User: The target is the nicotinamide-nucleotide amidohydrolase PncC, from the Terrabacteria group: MKNANGYNESDIRKDYHNLTKLLIEKNMTITTMESATSGQIASLITDTEGSSAILKGAFITYCNEAKIMQGVPAEILDKYTVYSKETAEAMAKACAKTYSANIGIGVTGTMGNIDPANPDASVPGRVYFAIVTDGKVESYYVELEPQPTRLAYKLAVAKKVCDALMRQLENLDRA

The starting design is a 79-residue minibinder: SEEEERERAEAEYKELFARRRALGDEIMELARNKDDGLSEEERKAAIREKHAEIAKIMERMLELKEDNGLAFNRSYEVN

Backbone model:
């Protein structure tokens, strides 16, 4: 259902179908380490038939310990906190390394509600994501507009990630 | 007119969005800068008050968006 806030789920799903088809055509593999989006990005990718050719697995790391278990250095979390550019970069690198993927995506941040476990670091609407493509890191910061539901917040972040990755892939073609 | 009303709603929405960003920055500064003369209790209370203001701002922003059909997004890249 389209809401008045301008995010259309159908359009986002179409964008992910196009992204996934493009990755299949390029034979470029992708993985994710997702915190607040809770696997939404990986799910959107796997909705396209044939996606198993380019996505082998992904991580949901919903707490600091889970991130550390999956290869995020504890020092990064201690020094920069969980909601940071540096943590998103470490998440992207860790998942890409684990799956030997061309593309790794790390997503961390706060959506509509503060994190009661990290109130000093949690600012509503502040999301960091990073994309590692064949070792090259691109980092992003998003200040999210308010959304009526948690699903809408997840889709808003997923939209930003897809837009950023599509721009990167377009730039590679021009290089 | 409907266009004038939409323009006023967009202006209010943008001002609220900027205010939310400023409050978020103030929260981060309070959390980071312990040399500001506040006790830990005062610091937590100040952060709590700013979060309460952010919650009210977000409710109003959502109302403006829904009532006026506003559709825009903001993002900031960090490289």
């Amino acid at each position: 259902m389209k809401n008045a806030n301008g995010y259309n789920e159908s359009d986002i799903r179409k964008d992910y179908h196009n992204l996934t088809k493009l990755l299949i055509e390029k034979n470029m593999t992708i993985t994710t380490m997702e915190s607040a989006t809770s696997g939404q990005i990986a799910s959107l990718i796997t909705d396209t038939e044939g996606s198993s050719a380019i996505l082998k697995g992904a991580f949901i790391t919903y707490c600091n310990e889970a991130k550390i278990m999956q290869g995020v250095p504890a020092e990064i979390l201690d020094k920069y906190t969980v909601y940071s550019k540096e943590t998103a970069e470490a998440m992207a690198k860790a998942c890409a390394k684990t799956y030997s993927a061309n593309i790794g995506i790390g997503v961390t941040g706060t959506m509509g509600n503060i994190d009661p476990a990290n109130p000093d670091a949690s600012v509503p609407g502040r999301v960091y994501f990073a994309i590692v493509t064949d070792g090259k890191v691109e980092s992003y910061y998003v200040e999210l507009e308010p959304q009526p539901t948690r699903l809408a917040y997840k889709l808003a972040v997923a939209k930003k990630v897809c837009d950023a990755l599509m721009r990167q892939l377009e730039n590679l073609d021009r290089a | 007119s409907e266009e004038e009303e939409r323009e006023r709603a967009e202006a209010e929405y943008k001002e609220l969005f900027a205010r939310r960003r400023a409050l978020g920055d103030e929260i981060m500064e309070l959390a980071r800068n312990k040399d500001d003369g506040l006790s830990e209790e005062e610091r937590k209370a100040a952060i709590r008050e700013k979060h309460a203001e952010i919650a009210k701002i977000m409710e109003r922003m959502l109302e403006l968006k829904e009532d006026n059909g506003l559709a825009f997004n903001r993002s900031y890249e960090v490289n």

How does it sit?

Advisor: Two binder helices lie across the target's loops around Pro124 and Pro146, while a short binder strand runs beside target Tyr140 to Glu143. Binder Phe17 rests against target Glu143 to Glu145, and binder Arg20 and Asp25 form salt bridges with target Glu143 and Arg126, respectively. All structures and binding outcomes here are computed, not measured.

User: True or false: R20V+I27V+A31L weakens binding.

Advisor: False; predicted binding barely shifts. Binder Val20 gives up the salt bridge to target Glu143, but binder Arg21 takes it over, perhaps compensating. Binder Val27 meets target Val123, and binder Leu31 reaches target Ser122. The starting design remains the reference, the best so far.

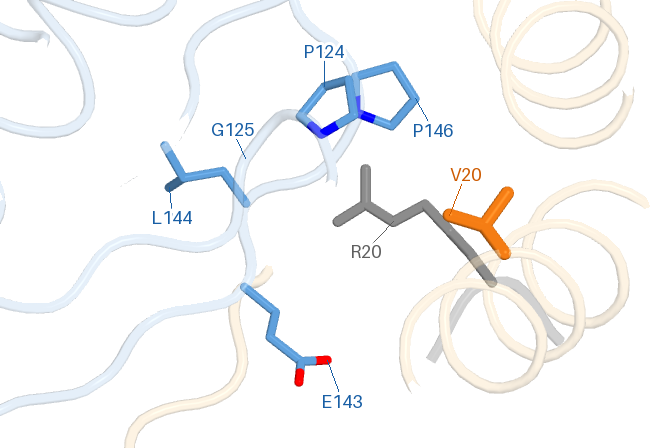
R20V near target Glu143 and Leu144, with the old side chain gray, the new one orange and target residues blue. The close-ups each come from a single predicted structure, whose polar contacts are dashed; some don't hold up in repeat predictions, and the text doesn't count them.

User: Is M58Q+K65R+R74Y worth pursuing?

Advisor: Not for binding, which is predicted to be about unchanged. Binder Gln58 still touches target Pro146 and adds a hydrogen bond to the Gly112 backbone. Binder Arg65 keeps lysine's charge pairing with target Glu145, which binder Tyr74 reaches through its backbone. The reference stays.

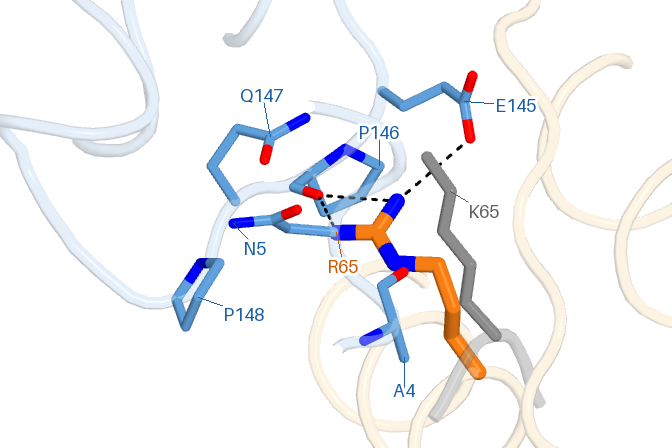
K65R beside target Asn5, Glu145 and Pro146.

User: Does L62F+Y76L+E77V enhance binding?

Advisor: Yes, predicted binding improves, making this the reference. Binder Phe62 offers target Pro146 and Pro148 an aromatic face, which suits proline rings. Binder Leu76 trades tyrosine's packing for a backbone hydrogen bond with target Glu143. Binder Val77 loses a salt bridge to target Arg167 but lies against Tyr140 and Lys160. Both better packing and strand pairing may contribute.

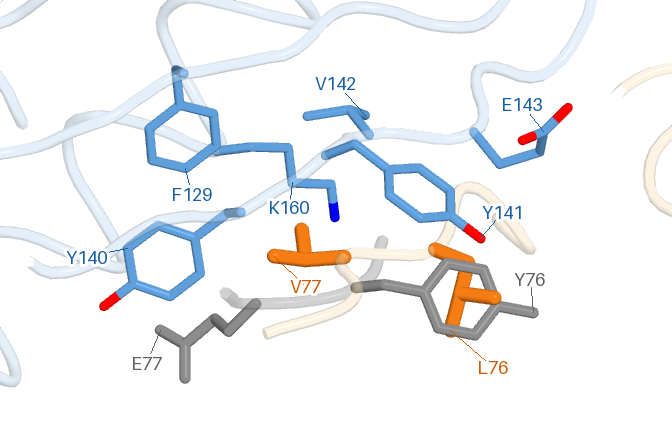
E77V and Y76L near target Tyr140, Glu143 and Lys160, with the old binder laid onto the new pose.

User: Is R20K+A71E+F72D a gain or a loss?

Advisor: Seemingly neither; the prediction is a wash, so the reference holds. Binder Lys20 keeps the bridge to target Glu143, and binder Glu71 hardly makes contact. Binder Asp72 bonds to the target's Gly6 backbone but brings negative charge near Glu145, effects that may cancel.

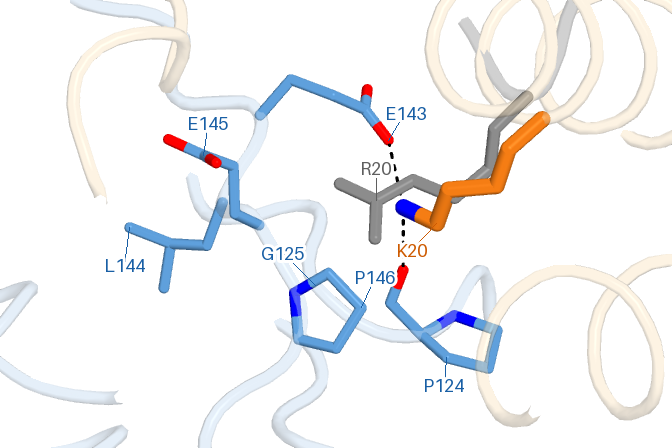
R20K among target Pro124, Glu143 and Leu144.

User: Would F17G+H51N+I54M be a step backward?

Advisor: Yes, predicted binding worsens sharply. Binder Gly17 has no side chain to replace the ring lying on target Glu143 to Glu145, and glycine tends to loosen helices. Binder Asn51 loses the hydrogen bond to target Ser122, while binder Met54 still meets target Pro124. The missing ring is a plausible cause, though not isolated.

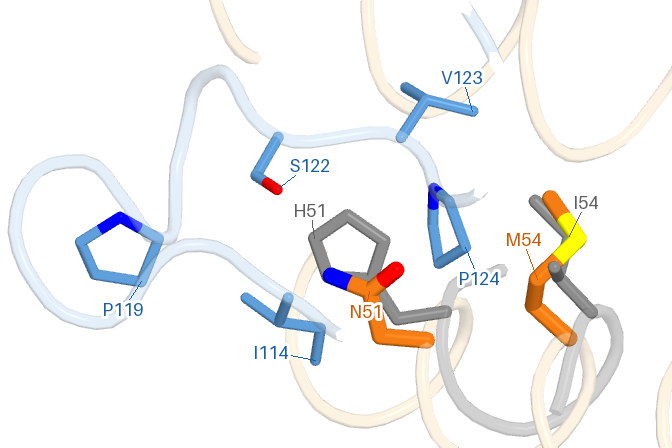
H51N and I54M near target Ile114, Ser122 and Pro124.

User: Does D25P+F62L+A71E bind more tightly or more loosely than the reference?

Advisor: Much more loosely, in the prediction. Binder Pro25 drops the salt bridge to target Arg126 and probably distorts the first helix, whose Ile27 and Met28 lose hold of target Val123. Binder Leu62 still touches both target Pro146 and Pro148, and binder Glu71 makes no lasting contact, so Pro25 is the main suspect.

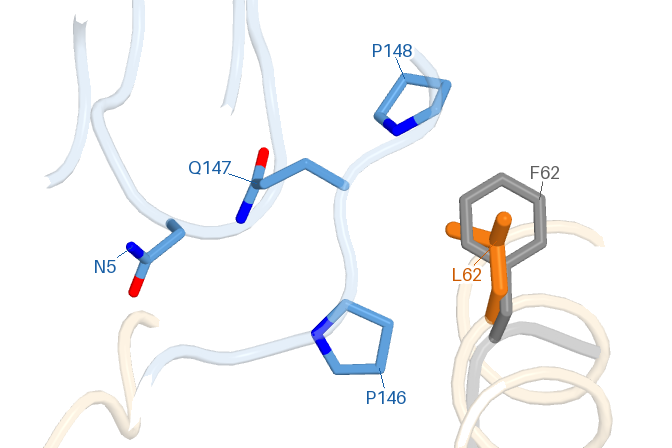
F62L beside target Pro146, Gln147 and Pro148.

User: True or false: R32S+M58I+M61F weakens binding.

Advisor: True, it is predicted to be far weaker. Binder Ser32 loses the salt bridge to target Glu86. Binder Ile58 only grazes target Pro124 and Pro146, perhaps because its branched side chain lacks methionine's reach. Binder Phe61 keeps the contact with target Pro146.

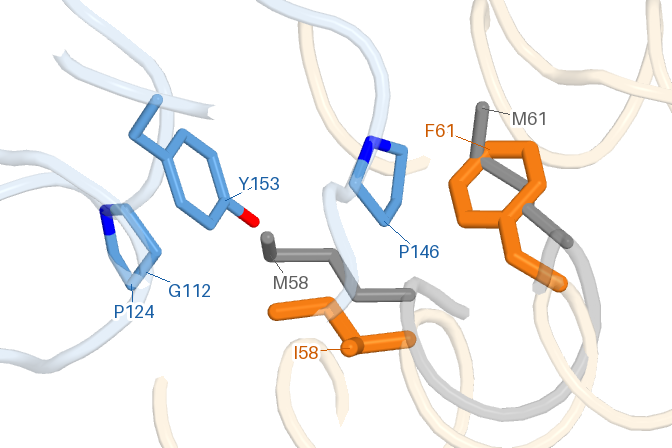
M58I and M61F near target Pro124 and Pro146.

User: Is F17I+F62E+K65S worth pursuing?

Advisor: No, predicted binding is far worse. Binder Ile17 fails to hold the phenylalanine's patch, binder Glu62 keeps target Pro146 but loses Pro148, and binder Ser65 is too short to replace the salt bridge to target Glu145. All three thin the contacts around one target loop, so the blame may be shared.

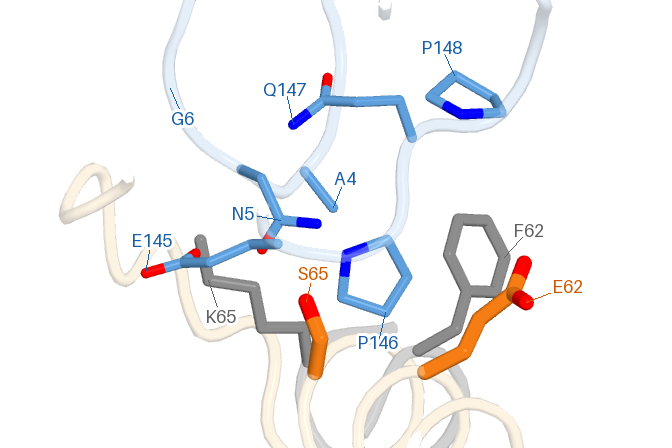
F62E and K65S near target Asn5, Glu145, Pro146 and Pro148.

User: Does H51F+E66L+F72N enhance binding?

Advisor: No, predicted binding is diminished. Binder Phe51 spreads over target Ile114, Ser122 and Val123 but cannot make histidine's hydrogen bond to the Ser122 backbone, which may matter. Binder Leu66 makes no lasting contact. Binder Asn72 bonds to target Gln147, while binder Phe62 slips off target Pro146.

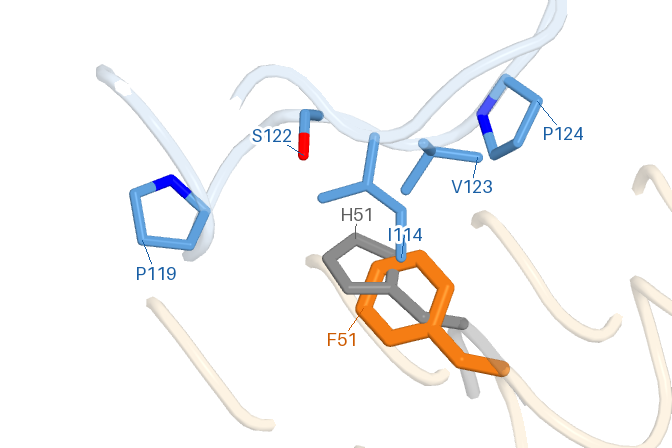
H51F beside target Ile114, Ser122 and Val123.

User: Is R20Y+I47V+M61H a gain or a loss?

Advisor: Apparently neither; predicted binding is level, and the reference stays. Binder Tyr20 bonds to the backbone of target Pro124 and Leu144, while binder Arg21 again takes up the Glu143 bridge. Binder Val47 still touches target Asp120, and binder His61 bonds to target Glu145. Reduced packing by binder Phe17 may offset these additions.

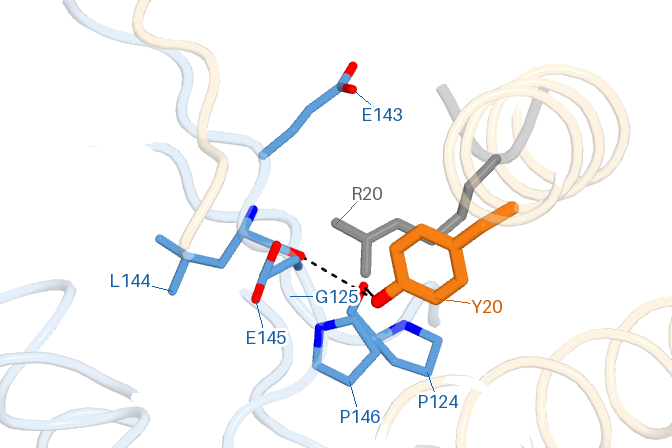
R20Y among target Pro124, Leu144 and Pro146.

User: Would R20M+A31V+M58A be a step backward?

Advisor: Yes, modelled binding worsens. Binder Met20 exchanges its polar bonds for contact with target Pro146, and binder Val31 meets target Ala121. Binder Ala58 no longer reaches target Pro124, which binder Ile54 also leaves. Since valine at position 20 was tolerated earlier, the lost packing seems the likelier cause.

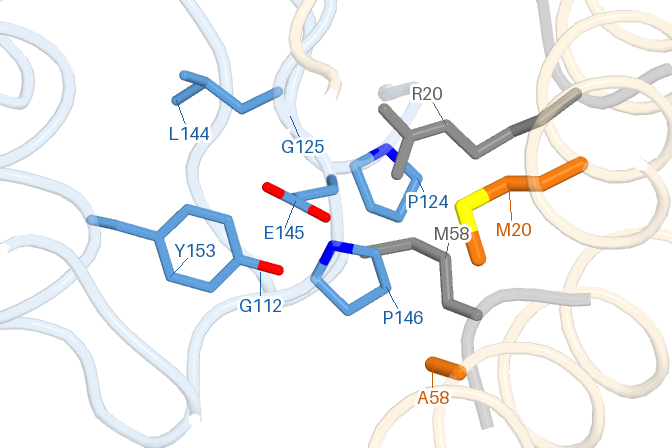
R20M and M58A near target Pro124 and Pro146.

User: Does R20K+H51Q+A55L bind more tightly or more loosely?

Advisor: More tightly, as modelled, and it becomes the reference. Binder Leu55 reaches target Ile114 and Pro124, a nonpolar patch that alanine left untouched. Binder Gln51 bonds to the backbone of both target Pro119 and Ser122. Binder Lys20 keeps the Glu143 bridge and bonds to the target backbone at Pro124 and Gly125. R20K appeared in a neutral trial, so the other two may matter more, but none is tested alone.

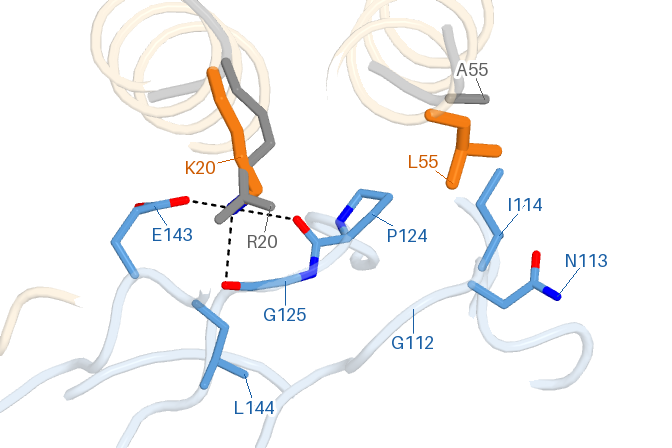
R20K and A55L near target Ile114, Pro124, Gly125 and Glu143.

User: True or false: F17V+I27V+L76Q weakens binding.

Advisor: True, predicted binding is weaker. Binder Val17 loses the ring's contacts, and nearby Tyr13 lets go of target Glu145. Binder Gln76 loses the backbone bond to target Glu143, suggesting that the strand shifts. Binder Val27 still meets target Val123.

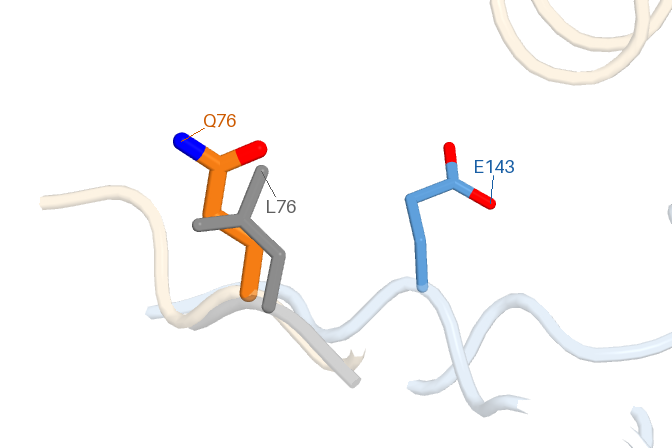
L76Q beside target Glu143.

User: Is K20R+R21N+V77K worth pursuing?

Advisor: No, it is predicted to bind far worse. Binder Arg20 keeps the bridge to target Glu143, though its backbone partner switches to Leu144, and binder Asn21 preserves arginine's contacts. Binder Lys77 abandons target Phe129, Tyr140 and Lys160. That looks the likeliest cause, perhaps aggravated by repulsion from target Lys160.

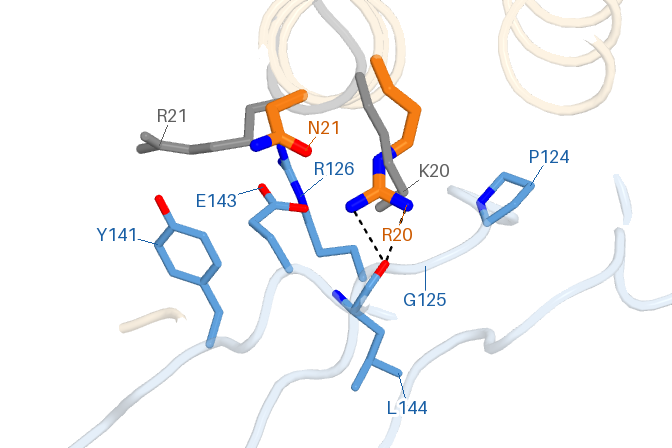
K20R and R21N near target Arg126, Glu143 and Leu144.

User: Does M58R+S75K+L76M enhance binding?

Advisor: No, predicted binding falls steeply. Binder Arg58 keeps its proline contacts and bonds to target Leu144 and Tyr153, but may pay for burying a charge. Binder Lys75 loses the hydrogen bonds to target Glu145. Binder Met76 gives up backbone pairing with target Glu143 and moves to the patch around Tyr140, suggesting that the strand slips out of register.

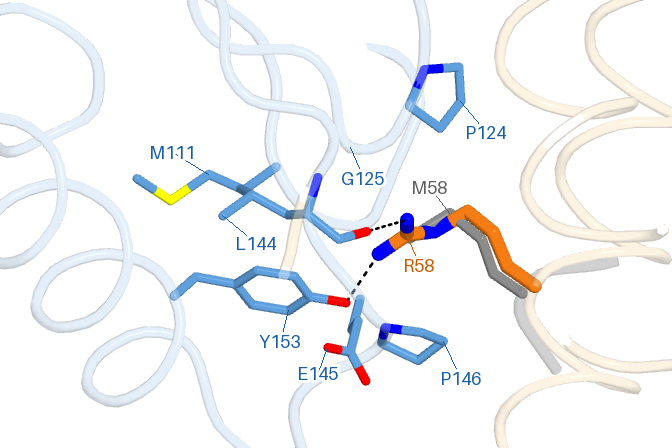
M58R among target Pro124, Leu144, Pro146 and Tyr153.

User: Which design is best overall?

Advisor: The one carrying R20K+H51Q+A55L+L62F+Y76L+E77V, predicted to bind better than the start, with a confidently modelled interface: SEEEERERAEAEYKELFARKRALGDEIMELARNKDDGLSEEERKAAIREKQAEILKIMERMFELKEDNGLAFNRSLVVN

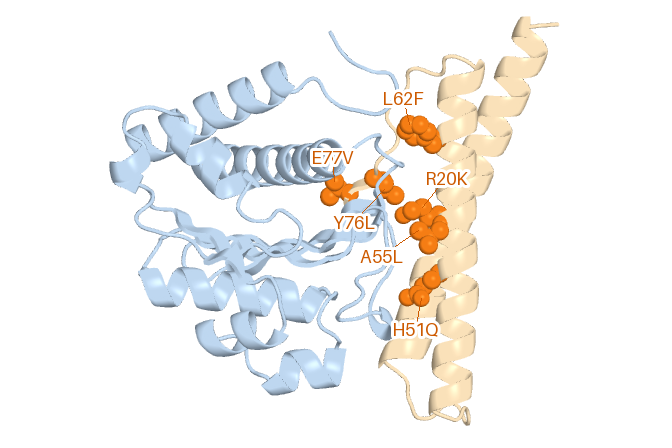
The final complex, with the target pale blue, the binder pale orange and side chains that differ from the start as orange spheres.

User: What does this target want from a binder?

Advisor: The mutations came in groups, so each preference is an inference. The predictions favor nonpolar cover for target Ile114, Pro124, Pro146 and Pro148, supplied by binder Leu55, Met58 and Phe62. Position 58 seems to need a long, flexible, uncharged side chain: glutamine is tolerated, while alanine, isoleucine and arginine appear in poorer designs. They also favor binder Phe17 against target Glu143 to Glu145, since every trial replacing it fares worse.

Among polar contacts, they favor binder Gln51 reaching the target's backbone, positive charges at binder positions 20 or 21 and 65 facing target Glu143 and Glu145, and binder Asp25 and Arg32 opposite target Arg126 and Glu86. Along the strand, they favor binder Ser75 and Leu76 bonded to target Glu145 and Glu143, with nonpolar Val77 against target Tyr140.

They argue against glycine or proline within the first helix, lysine at binder position 77, and changes that disturb the strand pairing.